The target is a response regulator receiver protein from Pseudanabaena sp. PCC 7367.

Target sequence: MINLPTLWKEECMTKKILIAEDKPDSLRLFRDILNGIGYLDLIEIDNGQAVFDQARQHKPDFIIMDIQLPGISGIDAIQQIKQDENLKNIPILATSAFCMEHDLKLIKNSGCDDFIAKPFNVADFIQVIKKWLEQDC

Starting nanobody (VHH), numbered sequentially along the chain: EVQLQESGGGLVQAGGSLRLSCAASGSDISLSRMGWYRQAPGKQREVVAVIGTVGSALYVDSVKGRFTISRDNAKNTVYLQMNSLKPEDTAVYYCNVVLRRYGGREEWGKGTLVTVSS

Folding the sequences together gives this model.
Amino acid sequence: MINLPTLWKEECMTKKILIAEDKPDSLRLFRDILNGIGYLDLIEIDNGQAVFDQARQHKPDFIIMDIQLPGISGIDAIQQIKQDENLKNIPILATSAFCMEHDLKLIKNSGCDDFIAKPFNVADFIQVIKKWLEQDC
Amino acid sequence: EVQLQESGGGLVQAGGSLRLSCAASGSDISLSRMGWYRQAPGKQREVVAVIGTVGSALYVDSVKGRFTISRDNAKNTVYLQMNSLKPEDTAVYYCNVVLRRYGGREEWGKGTLVTVSS
């Protein structure tokens, strides 16, 4: 007999997450963690140029954005999303592989809703996801 | 309406320490990224440190290893521990919150003066 998940987990498992990350190992890590806690509807993008159009097409509930994407910068993609009347309320988690001063200025000016520095603790990443996607669950 | 109140500024000798506090009232800040900024005389306000909702922190290079940003969501407060202070750290320090409920609007405190004497 298969146990059904709780009501709050079933609602949260319908959430759509867009992941903009060009490093295959980082993308696999995000996917594995998210699948492991029940988020299966993932849009995976490796190019900053495609992020805005994919967000418009899919209307995700959450965006994970590596600010160091090829093409346009992740910051430009965040700004495009935050300027769009239909997308601006989607929470955006920015990630950065560096703790350099220019990364801090970019994150400060981007309009992202939250951030987590790489390398990150898996438990902290799960906590961030749950804070943003399960507050109503 | 969110209001931010900084405290803990003052006069300190070089090499000393101060701890700044920023208490928020009027709204819960647990889902808000926050930061500390400073403005030295005759200069633009610059970012010092930012902190995410689960405590991930980023710092400008000039304060790394000396300053620590932290948050206590139960007290609706963000802190800046400043160690090994230098005269170049002299500035008015402001805390800032980004409020998701208001479209990501930034709110600022009124600032607290930190003076580091040589």

Nothing here has been measured: all structures and all effects on binding are computed predictions.

## Mutant 1: I51->R and S56->G

Both substitutions fall in the binder's CDR2, where I51 only grazes target F115, while S56 rests against target I116 and hydrogen-bonds to the backbone of A117. The mutant ranks far below the starting design, which remains the incumbent. No reliable binding geometry emerges. Arginine may disturb a normally inward-facing position, and glycine has no side chain to hydrogen-bond with, but the two effects cannot be separated.

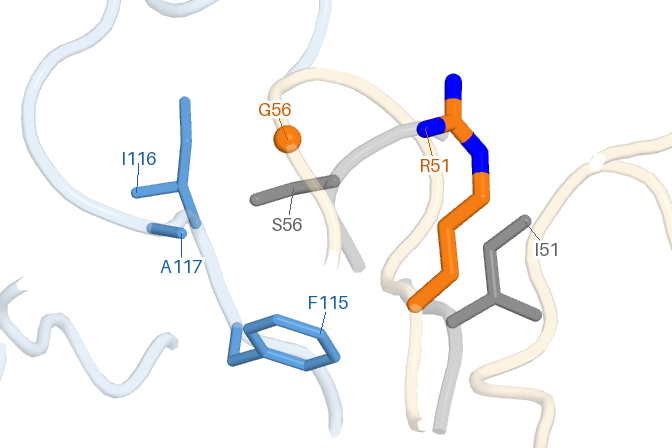
The I51->R and S56->G sites near target F115, I116 and A117, with old side chains in gray, new ones in orange and target residues in blue. Dashes in these pictures mark polar contacts in a single prediction; some don't hold up in repeat predictions, and the text doesn't count them.

## Mutant 2: V54->I and L99->R

Binder V54, in CDR2, lies against the target's helical residues Q127, V128 and K131; L99, in CDR3, has no persistent target contact. Predicted affinity falls, and the pair is discarded. The complex is too uncertain to yield contacts, so neither the added methyl group nor the new charge can be singled out.

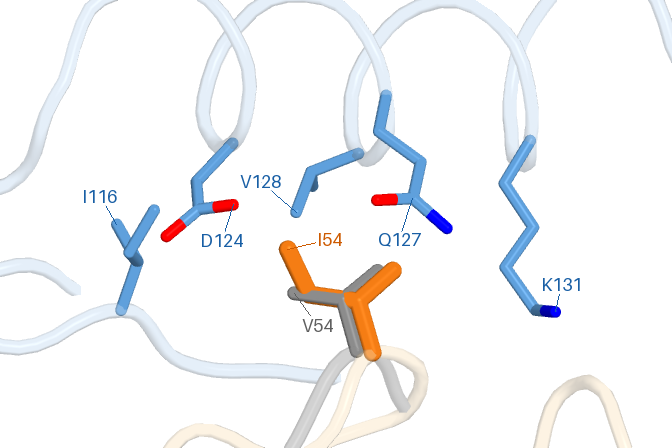
V54->I beside target D124, Q127, V128 and K131.

## Mutant 3: G104->R

G104, in the binder's CDR3, makes no steady contact with the target. With arginine there, the design scores below the incumbent and cannot be placed with confidence. Contacts offer no explanation, though the loop may depend on the flexibility of glycine.

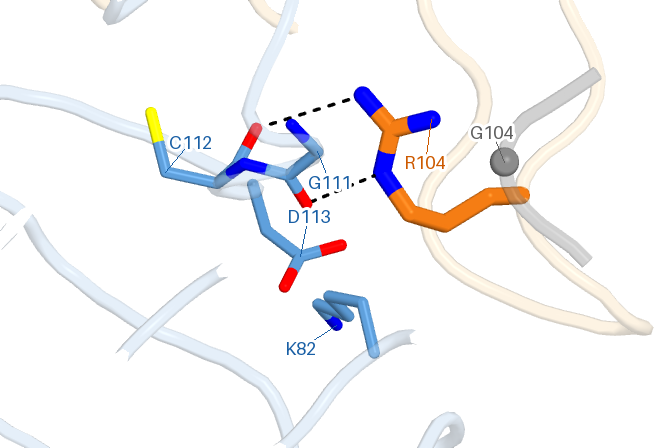
G104->R near target K82, G111, C112 and D113.

## Mutant 4: S56->F and L58->I

In CDR2, binder S56 engages target I116 and the A117 backbone, and L58 sits against target C99, L104 and F115. The mutant is predicted to bind more weakly and is set aside. Its placement is uncertain. Phenylalanine removes a hydrogen-bonding group, and isoleucine branches closer to the backbone than leucine; either could spoil the fit.

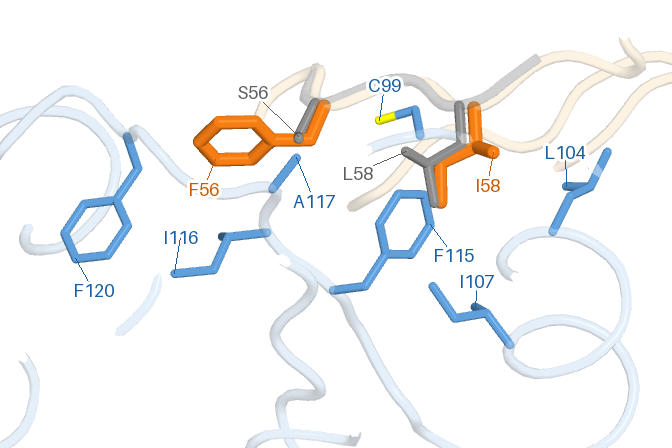
S56->F and L58->I among target C99, L104, F115, I116 and A117.

## Mutant 5: R100->N

The binder's R100, in CDR3, forms a salt bridge with target D113, hydrogen-bonds to the N89 backbone and touches P91 and W132. The modelled interface improves, and this mutant becomes the incumbent.

N100 keeps the bond to N89 and the contact with W132, leaves P91, and replaces the salt bridge with a hydrogen bond to D113. Binder G103 gains a backbone hydrogen bond to target N89, while binder R33 and V50 reach target F115 and L104, respectively; binder T53 loses touch with target K131. The shorter amide plausibly lets the loop settle closer while still satisfying its polar partners.

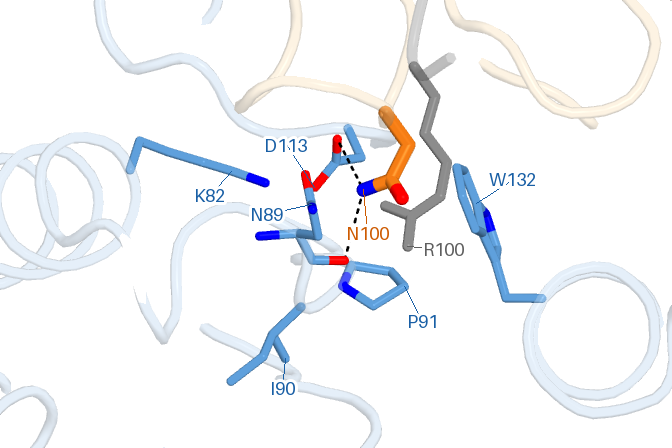
R100->N with target N89, P91, D113 and W132.

## Mutant 6: G52->S

Binder G52, in CDR2, only brushes the target strand at D114 and F115. The serine mutant ranks much lower, and the incumbent stands. With no dependable model of the complex, the cause is unclear, although even a small side chain might require adjustments that this version of the loop does not readily make.

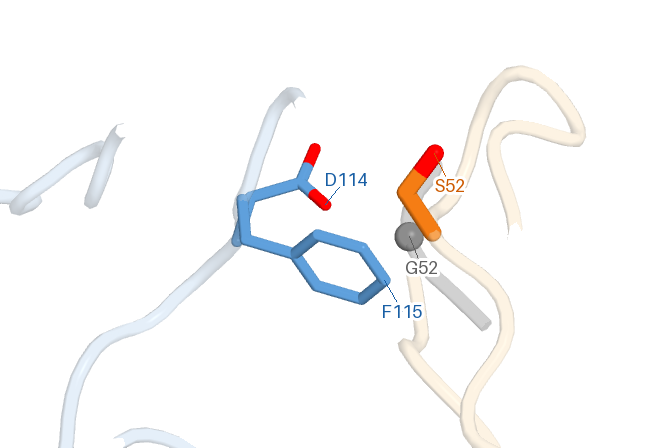
G52->S next to target D114 and F115.

## Mutant 7: V54->I

In the incumbent, binder V54 contacts target D124, Q127 and V128. Predicted affinity rises sharply with isoleucine, and the substitution is carried forward.

I54 retains these partners and extends to target K131, with which binder T53 also regains contact. The extra methyl group probably fills space against the helix, where V128 and the aliphatic parts of the polar side chains offer a nonpolar surface. This casts suspicion on L99->R in mutant 2, although that design also still carried R100.

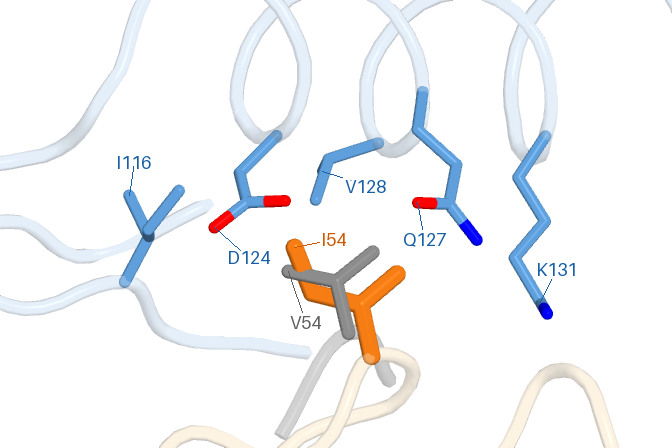
V54->I against target D124, Q127, V128 and K131.

## Mutant 8: G52->S and S56->E

Binder G52 is still at the margin of target D114 and F115, and S56 now rests only on F115. The double mutant scores above the incumbent and replaces it.

S52 makes firm contact with target F115, and E56 lies against F115 and A117, hydrogen-bonding to the A117 backbone. Binder L58 gives up a contact with target I107. The longer glutamate may anchor the loop by restoring a bond seen in the starting design. Since G52->S was unfavorable in mutant 6, its effect appears to depend on context, perhaps on E56 or I54; neither member of this pair can be credited alone.

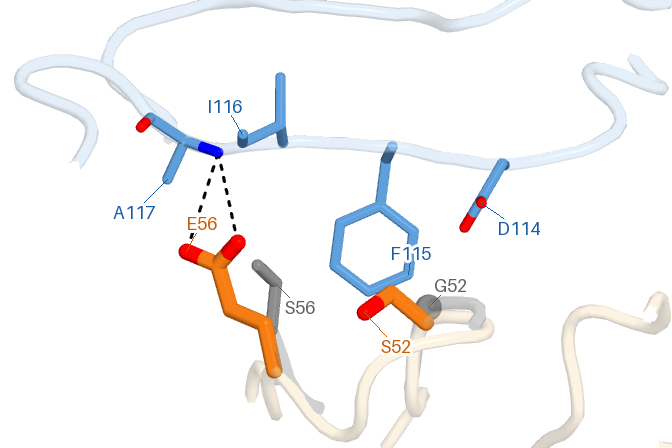
G52->S and S56->E along target D114, F115, I116 and A117.

## Mutant 9: G103->Y

The backbone of binder G103, in CDR3, hydrogen-bonds to target N89. The modelled interface deteriorates markedly, so glycine is retained. Y103 leans on target K88 and N89 without making that bond, and binder S30 acquires a backbone hydrogen bond to target K131. The ring probably prevents the close main-chain approach that glycine permits.

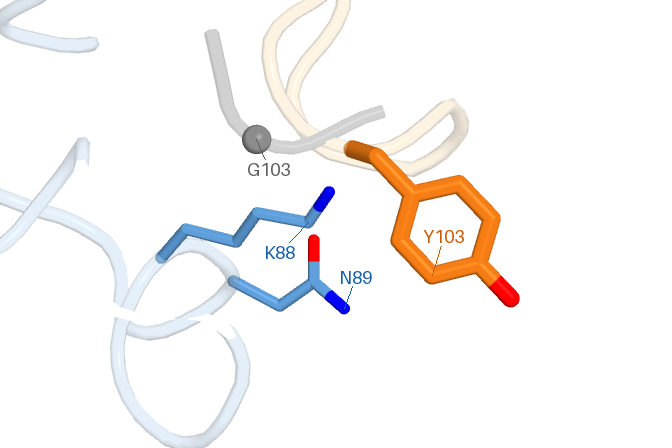
G103->Y beside target K88 and N89.

## Mutant 10: S52->Y

Binder S52 sits against target F115. With tyrosine in its place, the design is predicted to bind much more weakly and is not kept.

Y52 touches target D114 and F115, but the whole binder shifts. Its L31 loses packing against target K131, W132 and Q135. Hydrogen bonds from binder T53 and the L31 backbone to K131 appear, as does a contact between binder L58 and target H102. The ring seems too large to fit without displacing the binder.

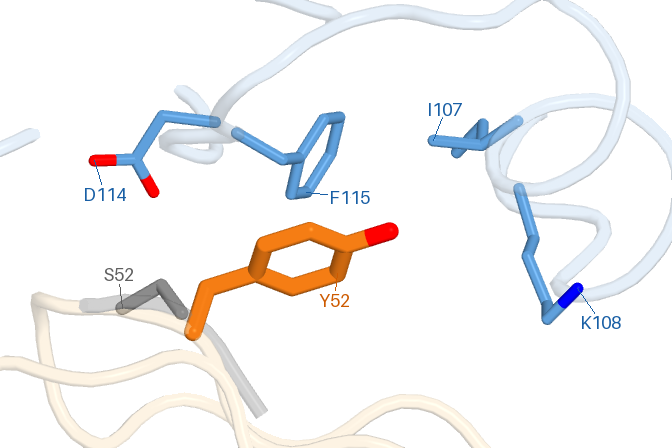
S52->Y near target I107, K108, D114 and F115.

## Mutant 11: S30->Q and R33->D

In the binder's CDR1, S30 scarcely reaches target K131, whereas R33 contacts target I107, C112, D113 and F115 and hydrogen-bonds to the C112 backbone. The mutant scores far below the incumbent and is dropped. It has no trustworthy docked position. A short, negative aspartate near target D113 and D114 is the likelier cause, but a contribution from Q30 cannot be excluded.

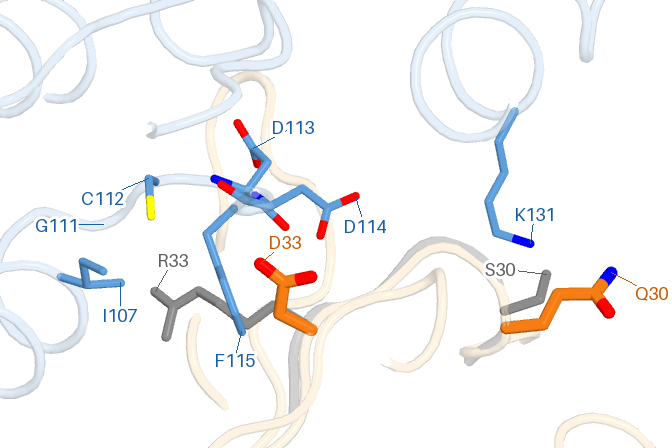
S30->Q and R33->D laid onto the earlier design's pose, with target C112, D113, D114, F115 and K131.

## Mutant 12: S52->P

Proline replaces binder S52 at its contact with target F115. Predicted affinity falls steeply, and serine stays. P52 still touches F115, but binder E56 loses both its hydrogen bond and its packing with target A117, and binder L31 leaves target W132. Binder R33 and I54 pick up target D114 and K131, respectively. Proline's constrained backbone probably reshapes CDR2, so that the cost appears at other positions.

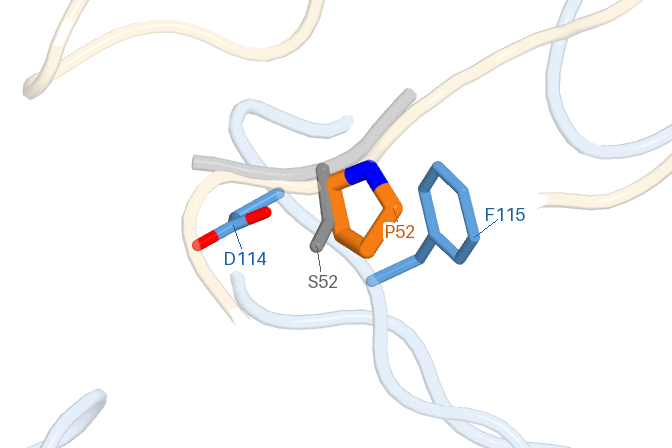
S52->P beside target D114 and F115.

## Mutant 13: R33->Y and G104->R

Binder R33 spans target I107, C112, D113 and F115 and bonds to the C112 backbone; binder G104 lies at the fringe of target K82, G111 and D113. This combination ranks lower, leaving the incumbent unchanged.

Y33 covers target C112 through F115 but loses I107 and the hydrogen bond. R104 touches target G111 and bonds to its backbone, while binder N100 and G103 both lose their bonds to target N89. Arginine may pull CDR3 out of position, consistent with mutant 3, although the tyrosine could also be responsible for the decline.

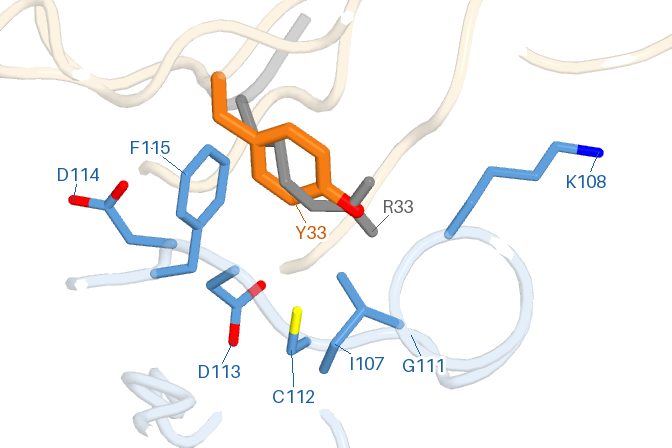
R33->Y near target I107, C112, D113, D114 and F115.

## Mutant 14: R33->K

Lysine preserves the charge of binder R33, which bonds to the target's C112 backbone and contacts I107, D113 and F115. The modelled interface deteriorates, and arginine is retained. K33 hydrogen-bonds to the backbones of target I107 and C112 and touches C112 and F115, but no longer lies against I107 or D113. Charge alone thus seems insufficient; the broad, flat guanidinium group probably fills this site better.

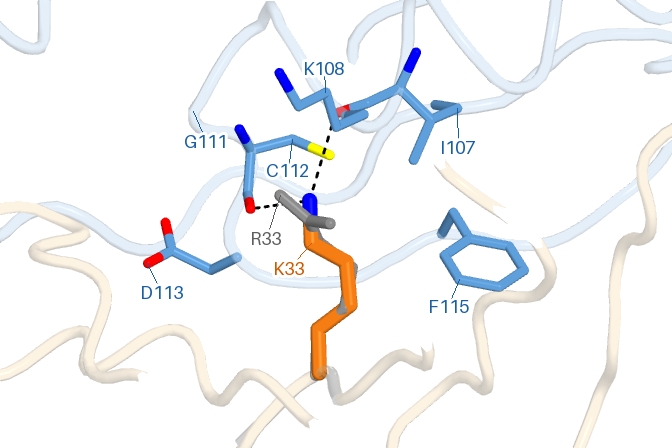
R33->K among target I107, C112, D113 and F115.

## Mutant 15: T53->S and Y59->H

In CDR2, binder T53 hydrogen-bonds to target D114 through both backbone and side chain and nestles against D114, K131 and W132. Binder Y59 only skims target L104. The mutant ranks far lower and is discarded.

S53 keeps the bonds to D114 and adds a backbone bond to K131, but the packing disappears; H59 remains peripheral. Binder S30, R33 and V60 gain interactions with target K131, D114 and L104, respectively. Loss of the threonine methyl group is a plausible cause, though it is not isolated here.

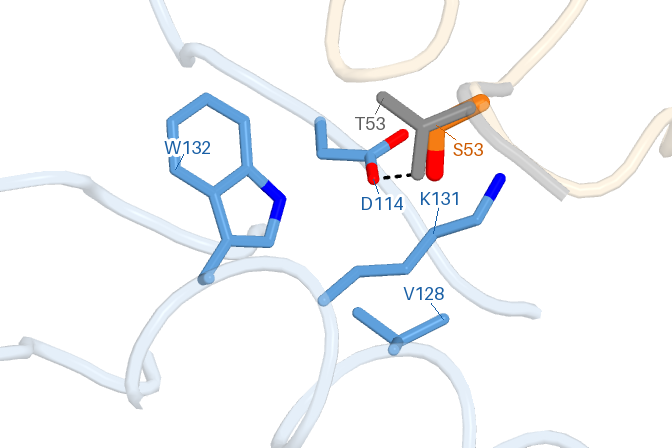
T53->S with target D114, V128, K131 and W132.

## Mutant 16: T53->S and E56->S

Binder T53 bonds to target D114 and contacts K131 and W132, while binder E56 lies across target F115 and A117 and bonds to the A117 backbone. The design is predicted to bind far more weakly than the incumbent, which is kept. S53 again preserves the hydrogen bonds to D114 without the packing, and S56 hardly reaches F115 or A117. Both shortened side chains give up contacts, so either or both may account for the loss.

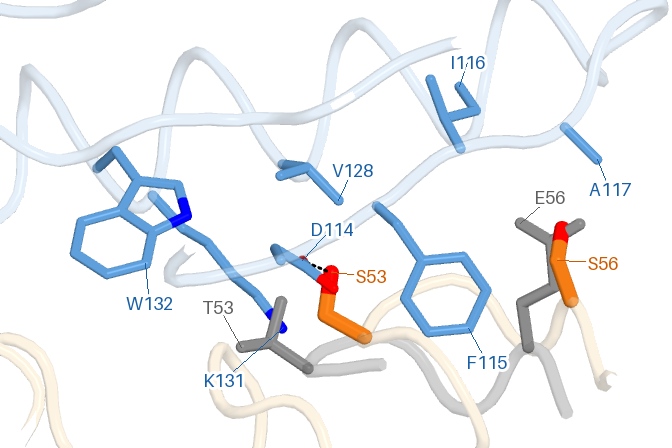
T53->S and E56->S near target D114, F115, A117, K131 and W132.

## Mutant 17: G103->L

Leucine replaces binder G103, whose backbone bonds to target N89. Predicted affinity falls substantially, and the substitution is rejected. The complex cannot be modelled reliably, but together with the tyrosine mutant the result suggests that this turn tolerates bulk poorly, whether aliphatic or aromatic.

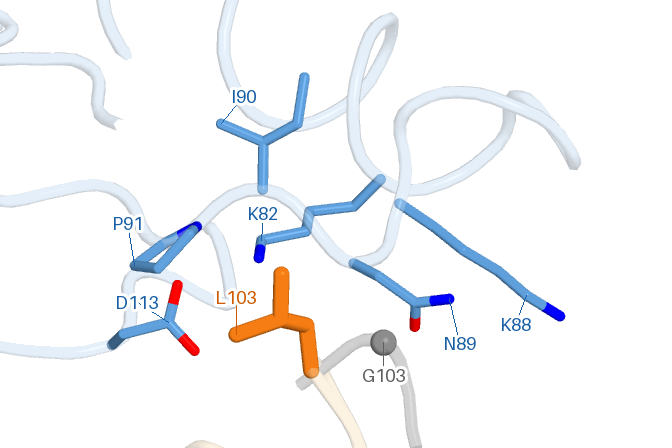
G103->L near target K88, N89, I90 and P91.

## Mutant 18: T53->Y

Tyrosine is introduced at binder T53, which bonds to target D114 and fits against K131 and W132. The mutant scores well below the incumbent and is not adopted.

Y53 retains the backbone bond to D114 but loses the side-chain bond and lies against target Q127 and K131. Binder L31 loses target K131, W132 and Q135, while binder S32, R33 and I54 gain target W132, D114 and I116, respectively. With the serine mutants, this suggests a site suited to threonine's compact pairing of hydroxyl and methyl groups.

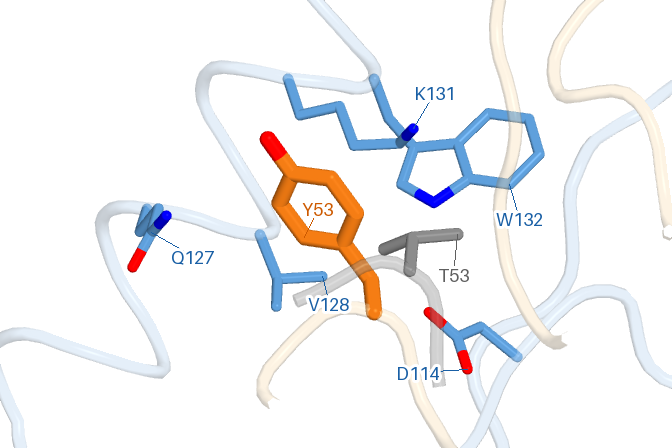
T53->Y among target D114, Q127, K131 and W132.

## What the predictions favor

The best design is mutant 8, which carries G52->S, V54->I, S56->E and R100->N. It ranks far above the starting nanobody, and its interface is predicted with confidence.

Final sequence: EVQLQESGGGLVQAGGSLRLSCAASGSDISLSRMGWYRQAPGKQREVVAVISTIGEALYVDSVKGRFTISRDNAKNTVYLQMNSLKPEDTAVYYCNVVLNRYGGREEWGKGTLVTVSS

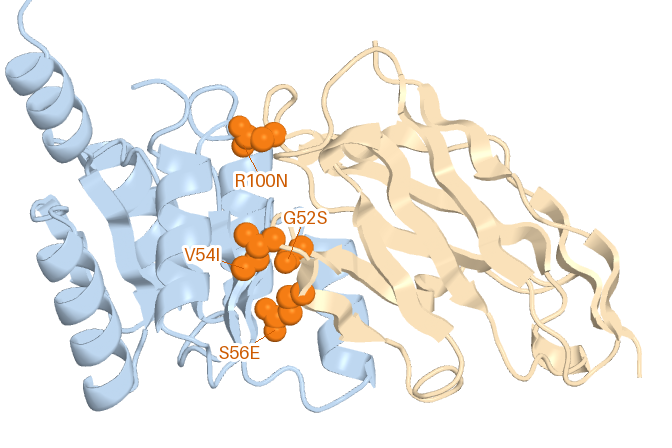
The final complex, with the target in pale blue, the binder in pale orange and side chains that differ from the start as orange spheres.

The predictions favor a close fit of CDR2 along the target strand from D114 to A117. Threonine at binder position 53 supplies both hydrogen bonds to D114 and nonpolar contact with K131 and W132. Isoleucine at 54 suits the target helix around V128. At 56, glutamate reaches the A117 backbone, and in that setting a small serine fits at 52 against F115. Binder V47, V50 and L58 cover the hydrophobic patch formed by target F98, L104 and F115, and binder L31 rests on target K131, W132 and Q135.

Around target C112 and D113, arginine is preferred at binder position 33, probably for its shape as well as its charge. In CDR3, the models favor a short polar asparagine at 100, bonding to target N89 and D113, and glycines at 103 and 104 that presumably let the loop approach N89.

The changes to avoid are bulky side chains at binder positions 52, 53 and 103, proline at 52, and arginine at 104. Paired substitutions also caution against shortening 53 or 56 and against an acid at 33. New contacts repeatedly fail to make up for the loss of existing packing or backbone hydrogen bonds, so the predictions favor modest changes that leave those interactions in place.